# Design review of a nanobody against an SCP2 domain-containing protein

Target, the SCP2 domain-containing protein from Actinomycetes bacterium: MKLLSDEWLAFVSEQAAALPRSEGASLVMQHVVSGSPSGKVQCWVELRDGELVDLAVGKRADATCTITWTYEDALAALRGADLDVAFMRGRLKLDGDYRSFMYDLRPVFASPEGQALLAAVRSVTED

Starting nanobody, numbered sequentially along the chain: QVQLQESGGGLVQAGGSLRLSCAASGNEDAFIHGGWYRQAPGKEREFVAAILYTGRIDYADSVKGRFTISRDNAKNTVYLQMNSLKPEDTAVYYCASLQLGYWGQGTQVTVSS

Predicted structure:
């Protein structure tokens, strides 16, 4: 599956059903991704206490955090590149509620369920 | 309104040291993620160092082992200790609040041979 394709997003949505409740991990994050095979792609993800509420291609007017990066950097992050380093060096830009994205989500993705999600998504994502 | 003010720049001989300071006003959490960048004449602004709220630090390869970033949250201040300075370190140094996206006005560092 190509990263951020409709089938990729559907797969992510399926895998996210196994995520544990994580109190305080609530946000609406807007992803803005440039340099994809289809050009600029926007998608949003809503989480409530670590659980996926919904995700879709497009723009969400009430997004609480906007994450801006290239397709290449997003692929690298999925492959295990260090997000803290990307942020510090300006390859990942954050607007709005950066704490939700950088810190409140960490317990979710550090959990066994979060690691299983990342591994499953990584295994189906084309280079 | 957030204001970032650098200080401690100046002229120094190669091999010397300088300590830059950057104090923030208007937001007590300005340096949860603090950073330093620099811009030499005719070049693009480049990353120097950053410190995250967790205390995690990263440096540009060109300054590793010579520069040390630190933070004092009680003073809302980020620092850059620059040792073993070289002429190629000559630049305007900017502090940054990475999470707020604000930059200081810059302080000139000039390293003479």
């Amino acid at each position: 599956m190509k990263l951020l394709s409709d089938e990729w997003l559907a797969f992510v949505s399926e895998q996210a059903a196994a995520l544990p409740r994580s109190e305080g991990a609530s946000l609406v994050m807007q992803h803005v991704v440039s340099g994809s095979p289809s050009g600029k792609v926007q998608c949003w993800v809503e989480l409530r206490d670590g659980e996926l509420v919904d995700l879709a291609v497009g723009k969400r007017a009430d997004a609480t955090c906007t994450i801006t990066w290239t397709y290449e950097d997003a692929l690298a992050a999925l492959r295990g590149a260090d997000l803290d380093v990307a942020f510090m060096r300006g390859r990942l830009k954050l607007d709005g509620d950066y704490r939700s994205f950088m810190y409140d989500l960490r317990p979710v993705f550090a959990s066994p369920e979060g690691q299983a999600l990342l591994a499953a998504v990584r295994s189906v994502t084309e280079d | 309104q957030v204001q970032l003010q650098e200080s401690g720049g100046g002229l120094v001989q190669a091999g010397g040291s300088l300590r830059l300071s950057c104090a923030a006003s208007g937001n007590e959490d300005a340096f949860i993620h603090g950073g330093w960048y620099r811009q030499a004449p005719g070049k693009e602004r480049e990353f120097v160092a950053a410190i995250l709220y967790t205390g995690r630090i990263d440096y540009a390869d060109s300054v590793k082992g010579r520069f040390t970033i630190s933070r004092d949250n009680a003073k809302n201040t980020v620092y850059l200790q620059m040792n073993s300075l070289k002429p190629e370190d000559t630049a305007v140094y900017y502090c940054a609040s990475l999470q707020l996206g604000y930059w200081g006005q810059g302080t000139q560092v000039t390293v003479s041979s």

Nothing was assayed; all structures and effects on binding were computed predictions.

1. In the Y53→W/L98→I/Q99→L variant, the binder's predicted hold on the target was weaker than in the starting design. Originally, Y53 in CDR2 lay against target Y103, while in CDR3 L98 met target F87 and M88, and Q99 met target Y98. The variant could not be placed reliably on the target, so contacts did not show which replacement was costly.

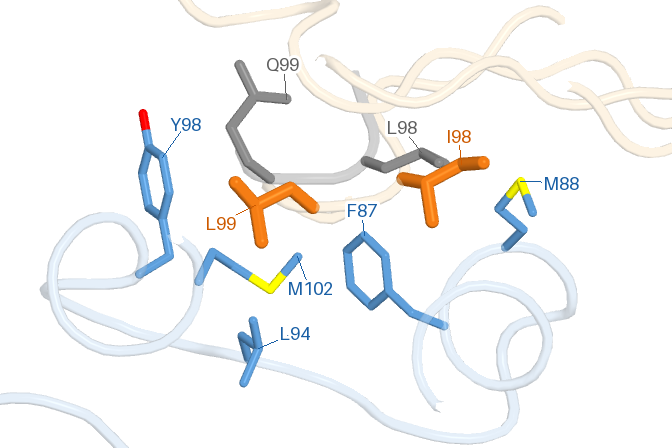
Q99→L and L98→I near target F87, M88 and Y98, with old side chains gray, new ones orange and target residues blue. These views use one predicted model apiece and draw its polar contacts as dashes; the description keeps to bonds found in a majority of the models.

2. For the A50→V/D58→E variant, the computed verdict was strongly detrimental. Both original CDR2 residues rested on target M88, and D58 also formed a salt bridge with target R89. No dependable arrangement emerged for the variant. Both replacements added bulk, so crowding around the methionine was a possible cause.

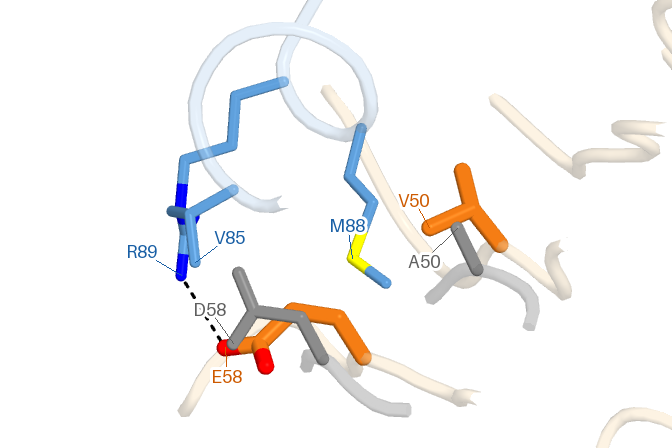
D58→E and A50→V beside target V85, M88 and R89.

3. The H33→D variant was predicted to bind the target better and became the running best. In CDR1, H33 had sat against target F87, Y98 and Y103, with a hydrogen bond to Y103. Aspartate stayed against F87 and hydrogen-bonded to both Y98 and Y103. A carboxylate is a good acceptor for tyrosine hydroxyls, which probably outweighed losing the histidine ring and the contact between binder L98 and target M88.

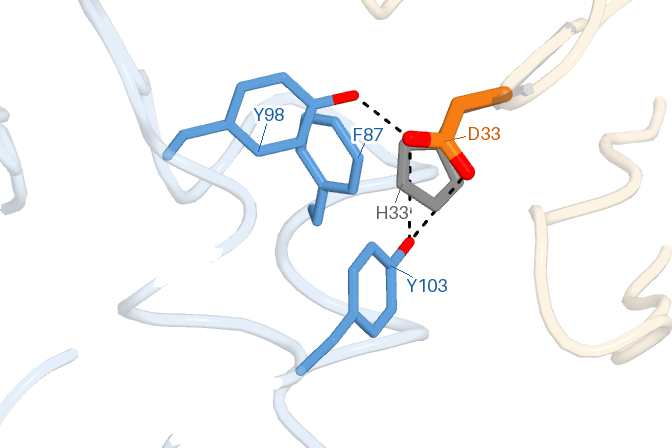
H33→D among target F87, Y98 and Y103.

4. In the D33→N/L52→I/L98→M variant, the modelled hold was weaker than in the running best. N33 lost the hydrogen bonds to target Y98 and Y103, and I52 in CDR2 no longer reached target F87. M98 gained target M88, and a salt bridge appeared between binder D29 and target R99, but the gains did not compensate. The neutral amide may have been a poorer partner for the tyrosines, though its effect was not isolated.

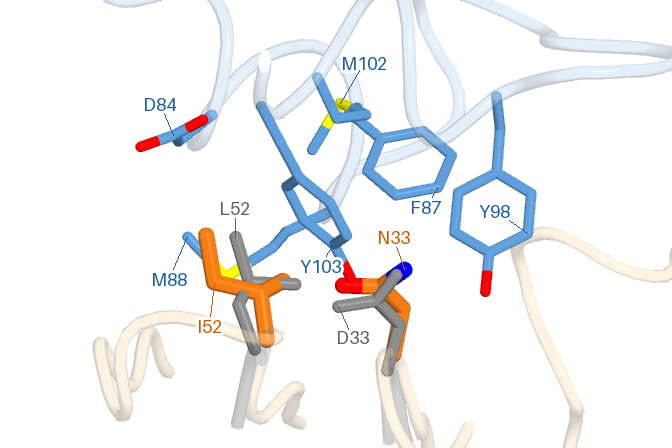
D33→N and L52→I with target D84, F87, M88, Y98 and Y103.

5. The predicted verdict on the A50→P/Y53→W/D58→T variant was severely detrimental. P50 and T58 still met target M88, but the salt bridge to target R89 vanished, as did the bond from the backbone of binder Y59 to that arginine. W53 only grazed target Y103, and framework F47 lost target M88. Removing the arginine's charged partner was a likely cost, and proline may also have strained the backbone.

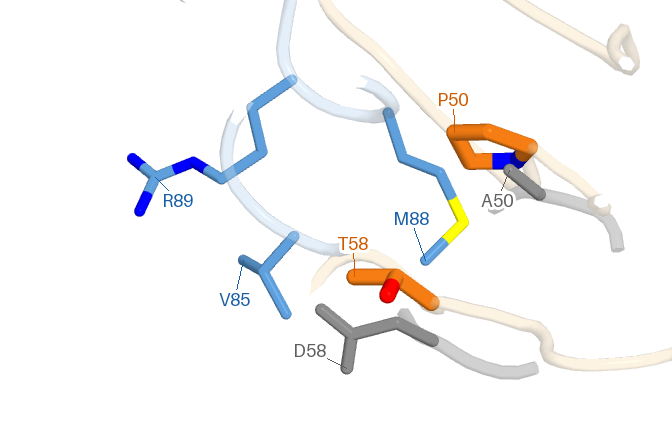
D58→T and A50→P near target V85, M88 and R89.

6. The L52→N variant was expected to bind the target worse. Leucine had spanned target D84, F87 and M88, whereas asparagine kept only M88. This single replacement suggested that the largely nonpolar face of that helix needed a hydrophobic partner.

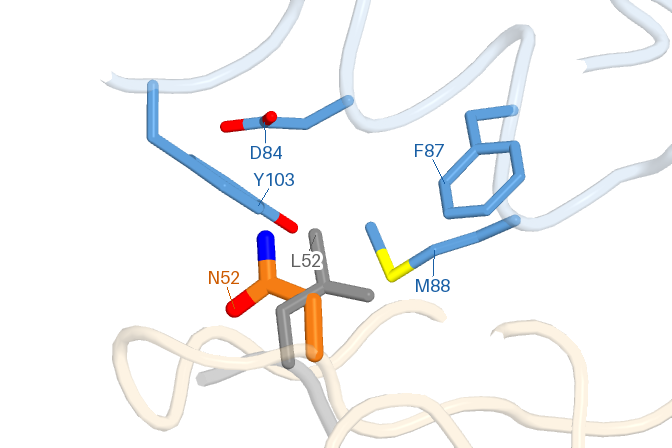
L52→N with target D84, F87, M88 and Y103.

7. In the I32→Y/Q99→L variant, the predicted hold was stronger, and both replacements were carried forward. I32 in CDR1 had made no consistent contact in the running best, but tyrosine lay against target R99 and Y103. L99 kept the glutamine's contact with target Y98 and added target R99. An aromatic ring and a leucine can each cover an arginine's aliphatic stem or a tyrosine ring, so either or both could have helped.

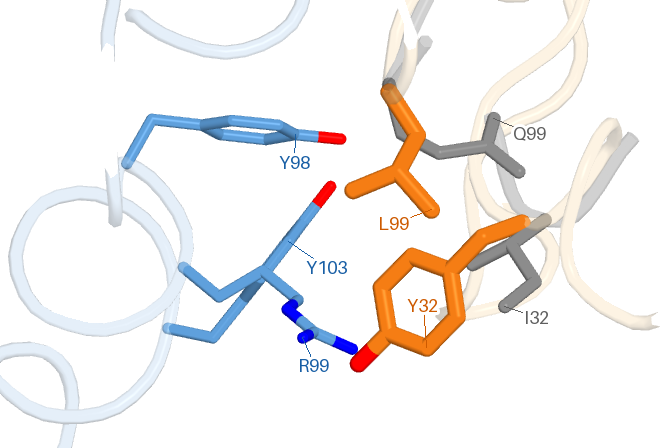
Q99→L and I32→Y beside target Y98, R99 and Y103.

8. For the R56→K/I57→T/L100→Y variant, the computed verdict was beneficial, making it the running best. K56 in CDR2 preserved the arginine's salt bridges to target D82 and D84. Position 57 still only brushed target M88, and position 100 in CDR3 still lacked a lasting contact. Elsewhere, binder D61 paired with target R89 and the L99 backbone bonded to target Y98, while framework Y37 lost its bond to the target M88 backbone. The benefit may have been indirect and could not be assigned to one replacement.

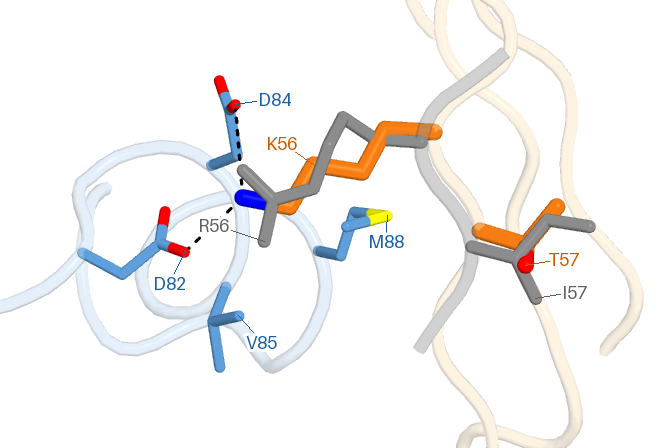
R56→K and I57→T near target D82, D84, V85 and M88.

9. The D29→N/Y32→E/L52→F variant was modelled to bind the target far worse. In CDR1, N29 lost a marginal contact with target R99, and E32 only skimmed target R99 and Y103, where the ring had rested. F52 exchanged target F87 for V85. The binder shifted, and its D33 lost the bond to target Y98 and approached the negative charge of target D84. Lost packing and charge repulsion plausibly outweighed the hydrogen bonds gained elsewhere.

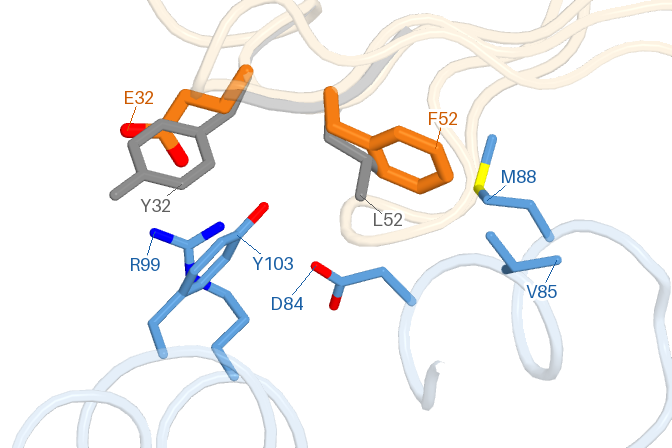
L52→F and Y32→E with target D84, V85, M88, R99 and Y103, the old binder overlaid on the new pose.

10. In the Y59→F/L98→I/L99→R variant, the computed hold was much weaker. F59 in CDR2 retained the backbone bond to target R89, and I98 reached target M88 as well as F87. The new arginine stayed against target Y98 and bonded to the target G96 backbone, but lost the leucine's backbone bond to Y98 and its contact with target R99. A positive charge near that target arginine may have been unfavorable, although binder D61 also lost its salt bridge to target R89.

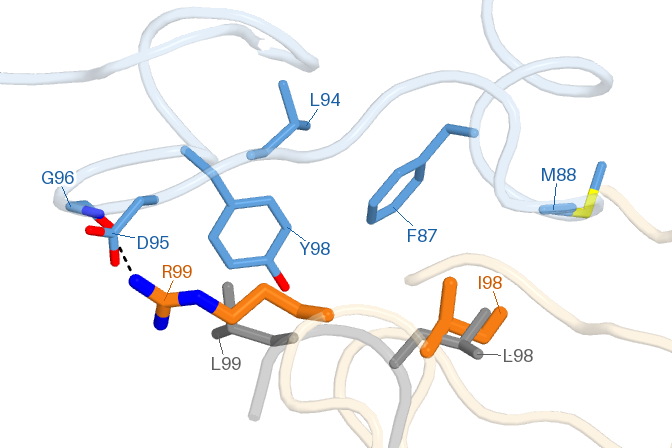
L99→R and L98→I with target F87, M88, G96 and Y98, the old binder overlaid on the new pose.

11. The predicted verdict on the E28→I variant was strongly detrimental. Neither side chain at this CDR1 position engaged the target consistently, so direct contacts did not explain it. Nearby, binder D33 lost its bond to target Y103 and its packing against target Y98 and Y103, despite gains at binder Y32 and Y37. An indirect effect through loop shape or overall charge was possible.

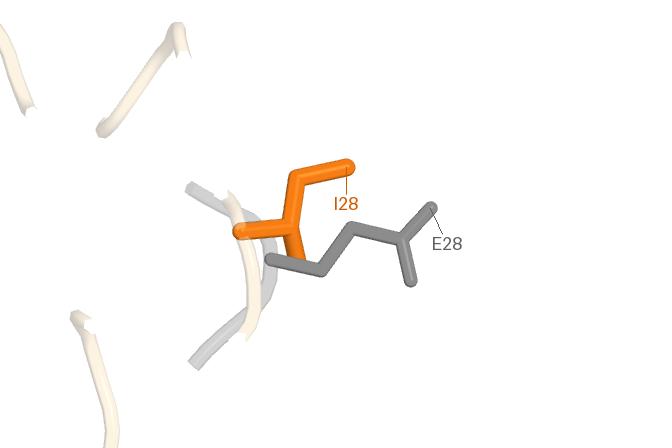
E28→I, the old binder overlaid on the new pose, with no target residue near enough to draw.

12. The G34→A variant was predicted to bind the target about as well as the running best and was not kept. Neither residue at this CDR1 position made a stable target contact, and the added methyl group appeared to be tolerated.

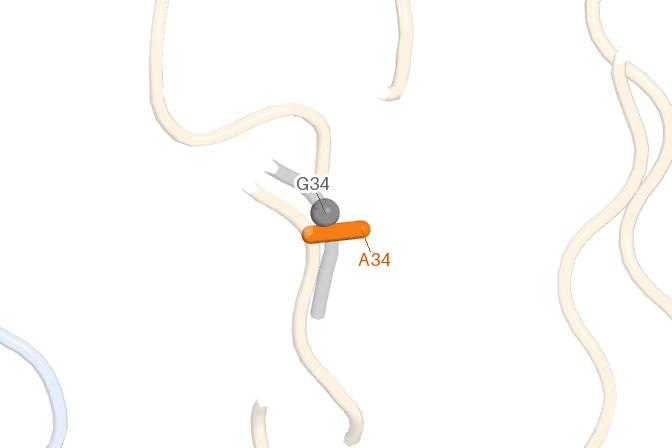
G34→A, with no target residue within drawing range.

13. In the K56→R/D58→N/L99→F variant, the expected hold was far weaker. R56 kept the salt bridges to target D82 and D84, but N58 offered target R89 only a hydrogen bond in place of an ion pair. F99 lay against target L94, D95 and Y98, giving up target R99 and the backbone bond to Y98, while binder D33 lost packing against the target tyrosines. The missing charge and the bulkier ring were both plausible causes.

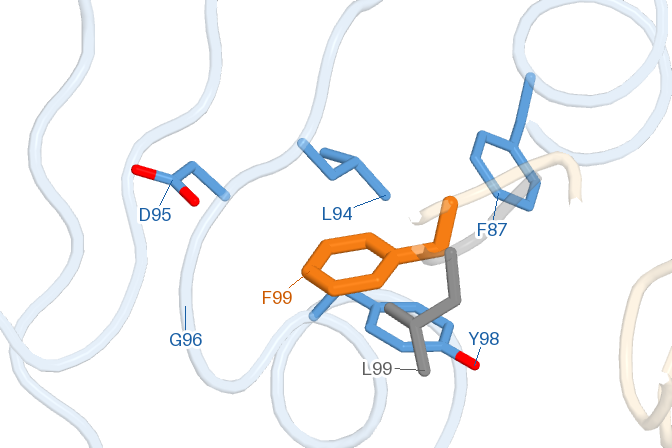
L99→F with target L94, D95 and Y98, the old binder overlaid on the new pose.

14. For the D58→T/Y59→Q variant, the modelled verdict was heavily detrimental. T58 stayed on target M88 but lost the salt bridge to target R89, while Q59 preserved the backbone bond to it. Binder D33, F47 and L99 also lost contacts. The result again pointed to a need for aspartate at 58, though removing the neighboring tyrosine could have contributed.

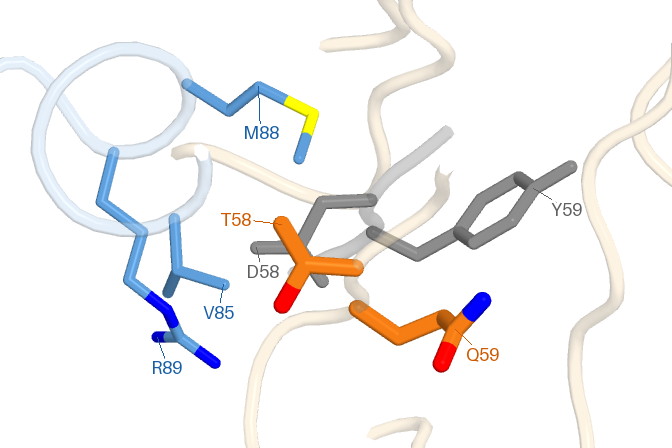
D58→T and Y59→Q beside target V85, M88 and R89.

15. The D33→F/G34→A/L98→I variant was predicted to bind the target much worse. D33 had bonded to target Y98 and Y103, and L98 had rested on target F87; the new complex was too uncertain to interpret. Since G34→A alone had been neutral, suspicion fell on the other replacements. Phenylalanine could not supply the aspartate's hydrogen bonds, and the beta-branched I98 had appeared only in losing variants.

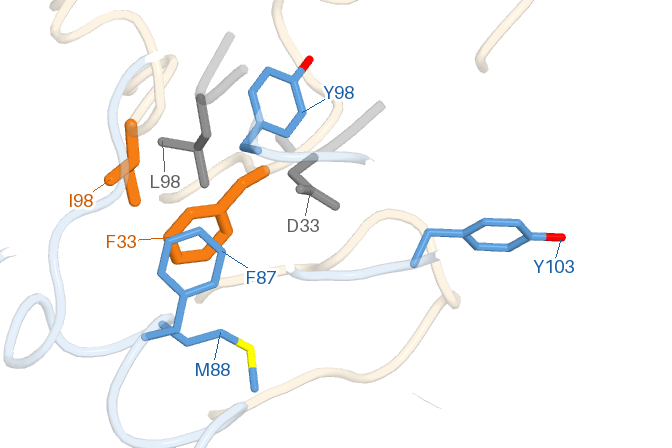
D33→F and L98→I with target F87, M88, Y98 and Y103.

16. In the A50→R/Y59→L variant, the computed hold was greatly weakened. A50 had fitted against target M88, and the Y59 backbone had bonded to target R89. No trustworthy binding geometry was obtained. A long, positive side chain may have crowded the methionine or repelled the target arginine, but Y59→L could not be cleared.

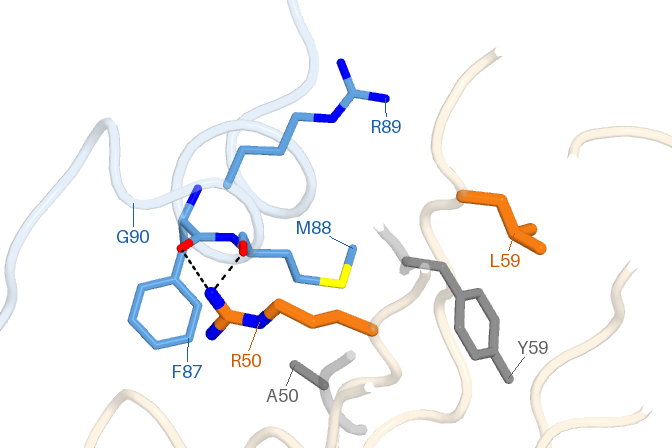
A50→R and Y59→L near target F87, M88, R89 and G90.

17. The predicted verdict on the E28→I/Y53→I/G101→D variant was beneficial, and it became the running best. I53 took over the tyrosine's contact with target Y103, while position 28 and CDR3 position 101 remained without persistent contacts. The backbone of binder D29 bonded to target R99, L98 regained target M88, and L99 reached target F87. In exchange, F47 left target M88, D61 lost its salt bridge, and L99 lost its backbone bond. Because E28→I alone had been very harmful, its effect evidently depended on its companions: D101 may have restored the lost negative charge, or I53 may have fitted better.

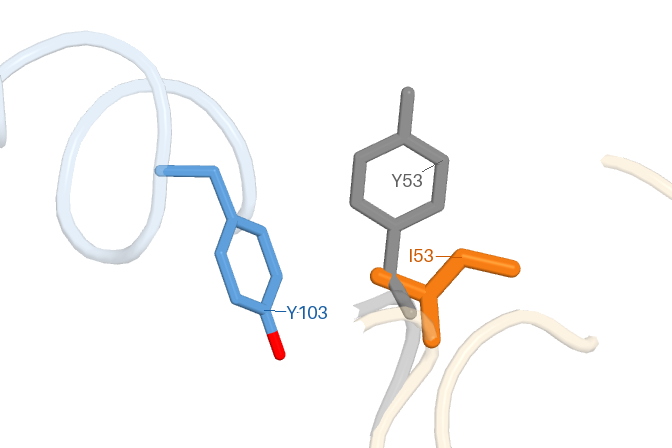
Y53→I beside target Y103.

The best design overall was variant 17: QVQLQESGGGLVQAGGSLRLSCAASGNIDAFYDGGWYRQAPGKEREFVAAILITGKTDYADSVKGRFTISRDNAKNTVYLQMNSLKPEDTAVYYCASLLYDYWGQGTQVTVSS

It carried E28→I/I32→Y/H33→D/Y53→I/R56→K/I57→T/Q99→L/L100→Y/G101→D and was predicted to bind far better than the starting design, with a confidently modelled interface.

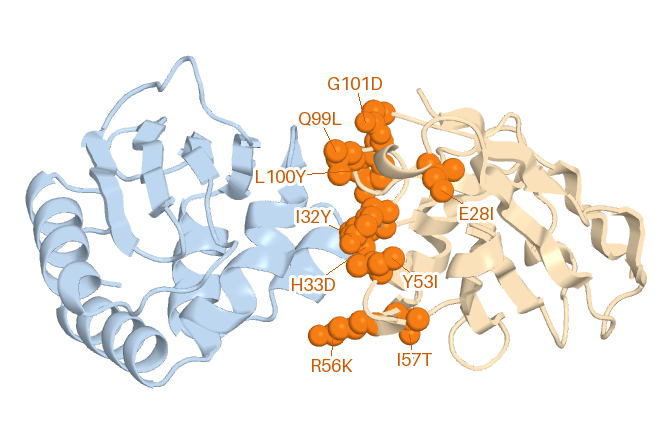
The whole final complex, with the target pale blue, the binder pale orange and side chains that differ from the start as orange spheres.

The predictions favored hydrophobic cover for target F87 and M88, supplied by a small A50 and leucines at binder positions 52, 98 and 99. Around target Y98, R99 and Y103, they favored aspartate at 33 as a hydrogen-bond acceptor, the only gain isolated by a single replacement, with Y32, I53 and L99 providing packing. Complementary charges completed the site: lysine or arginine at 56 for target D82 and D84, and D58, supported by the Y59 backbone, for target R89.

The predictions disfavored a polar asparagine at binder position 52 and E28→I on its own. On the less direct evidence of combined replacements, they also argued against enlarging A50, replacing D33, D58, Y59 or L98, swapping Y32 for an acid, and putting phenylalanine at 52 or 99 or arginine at 99.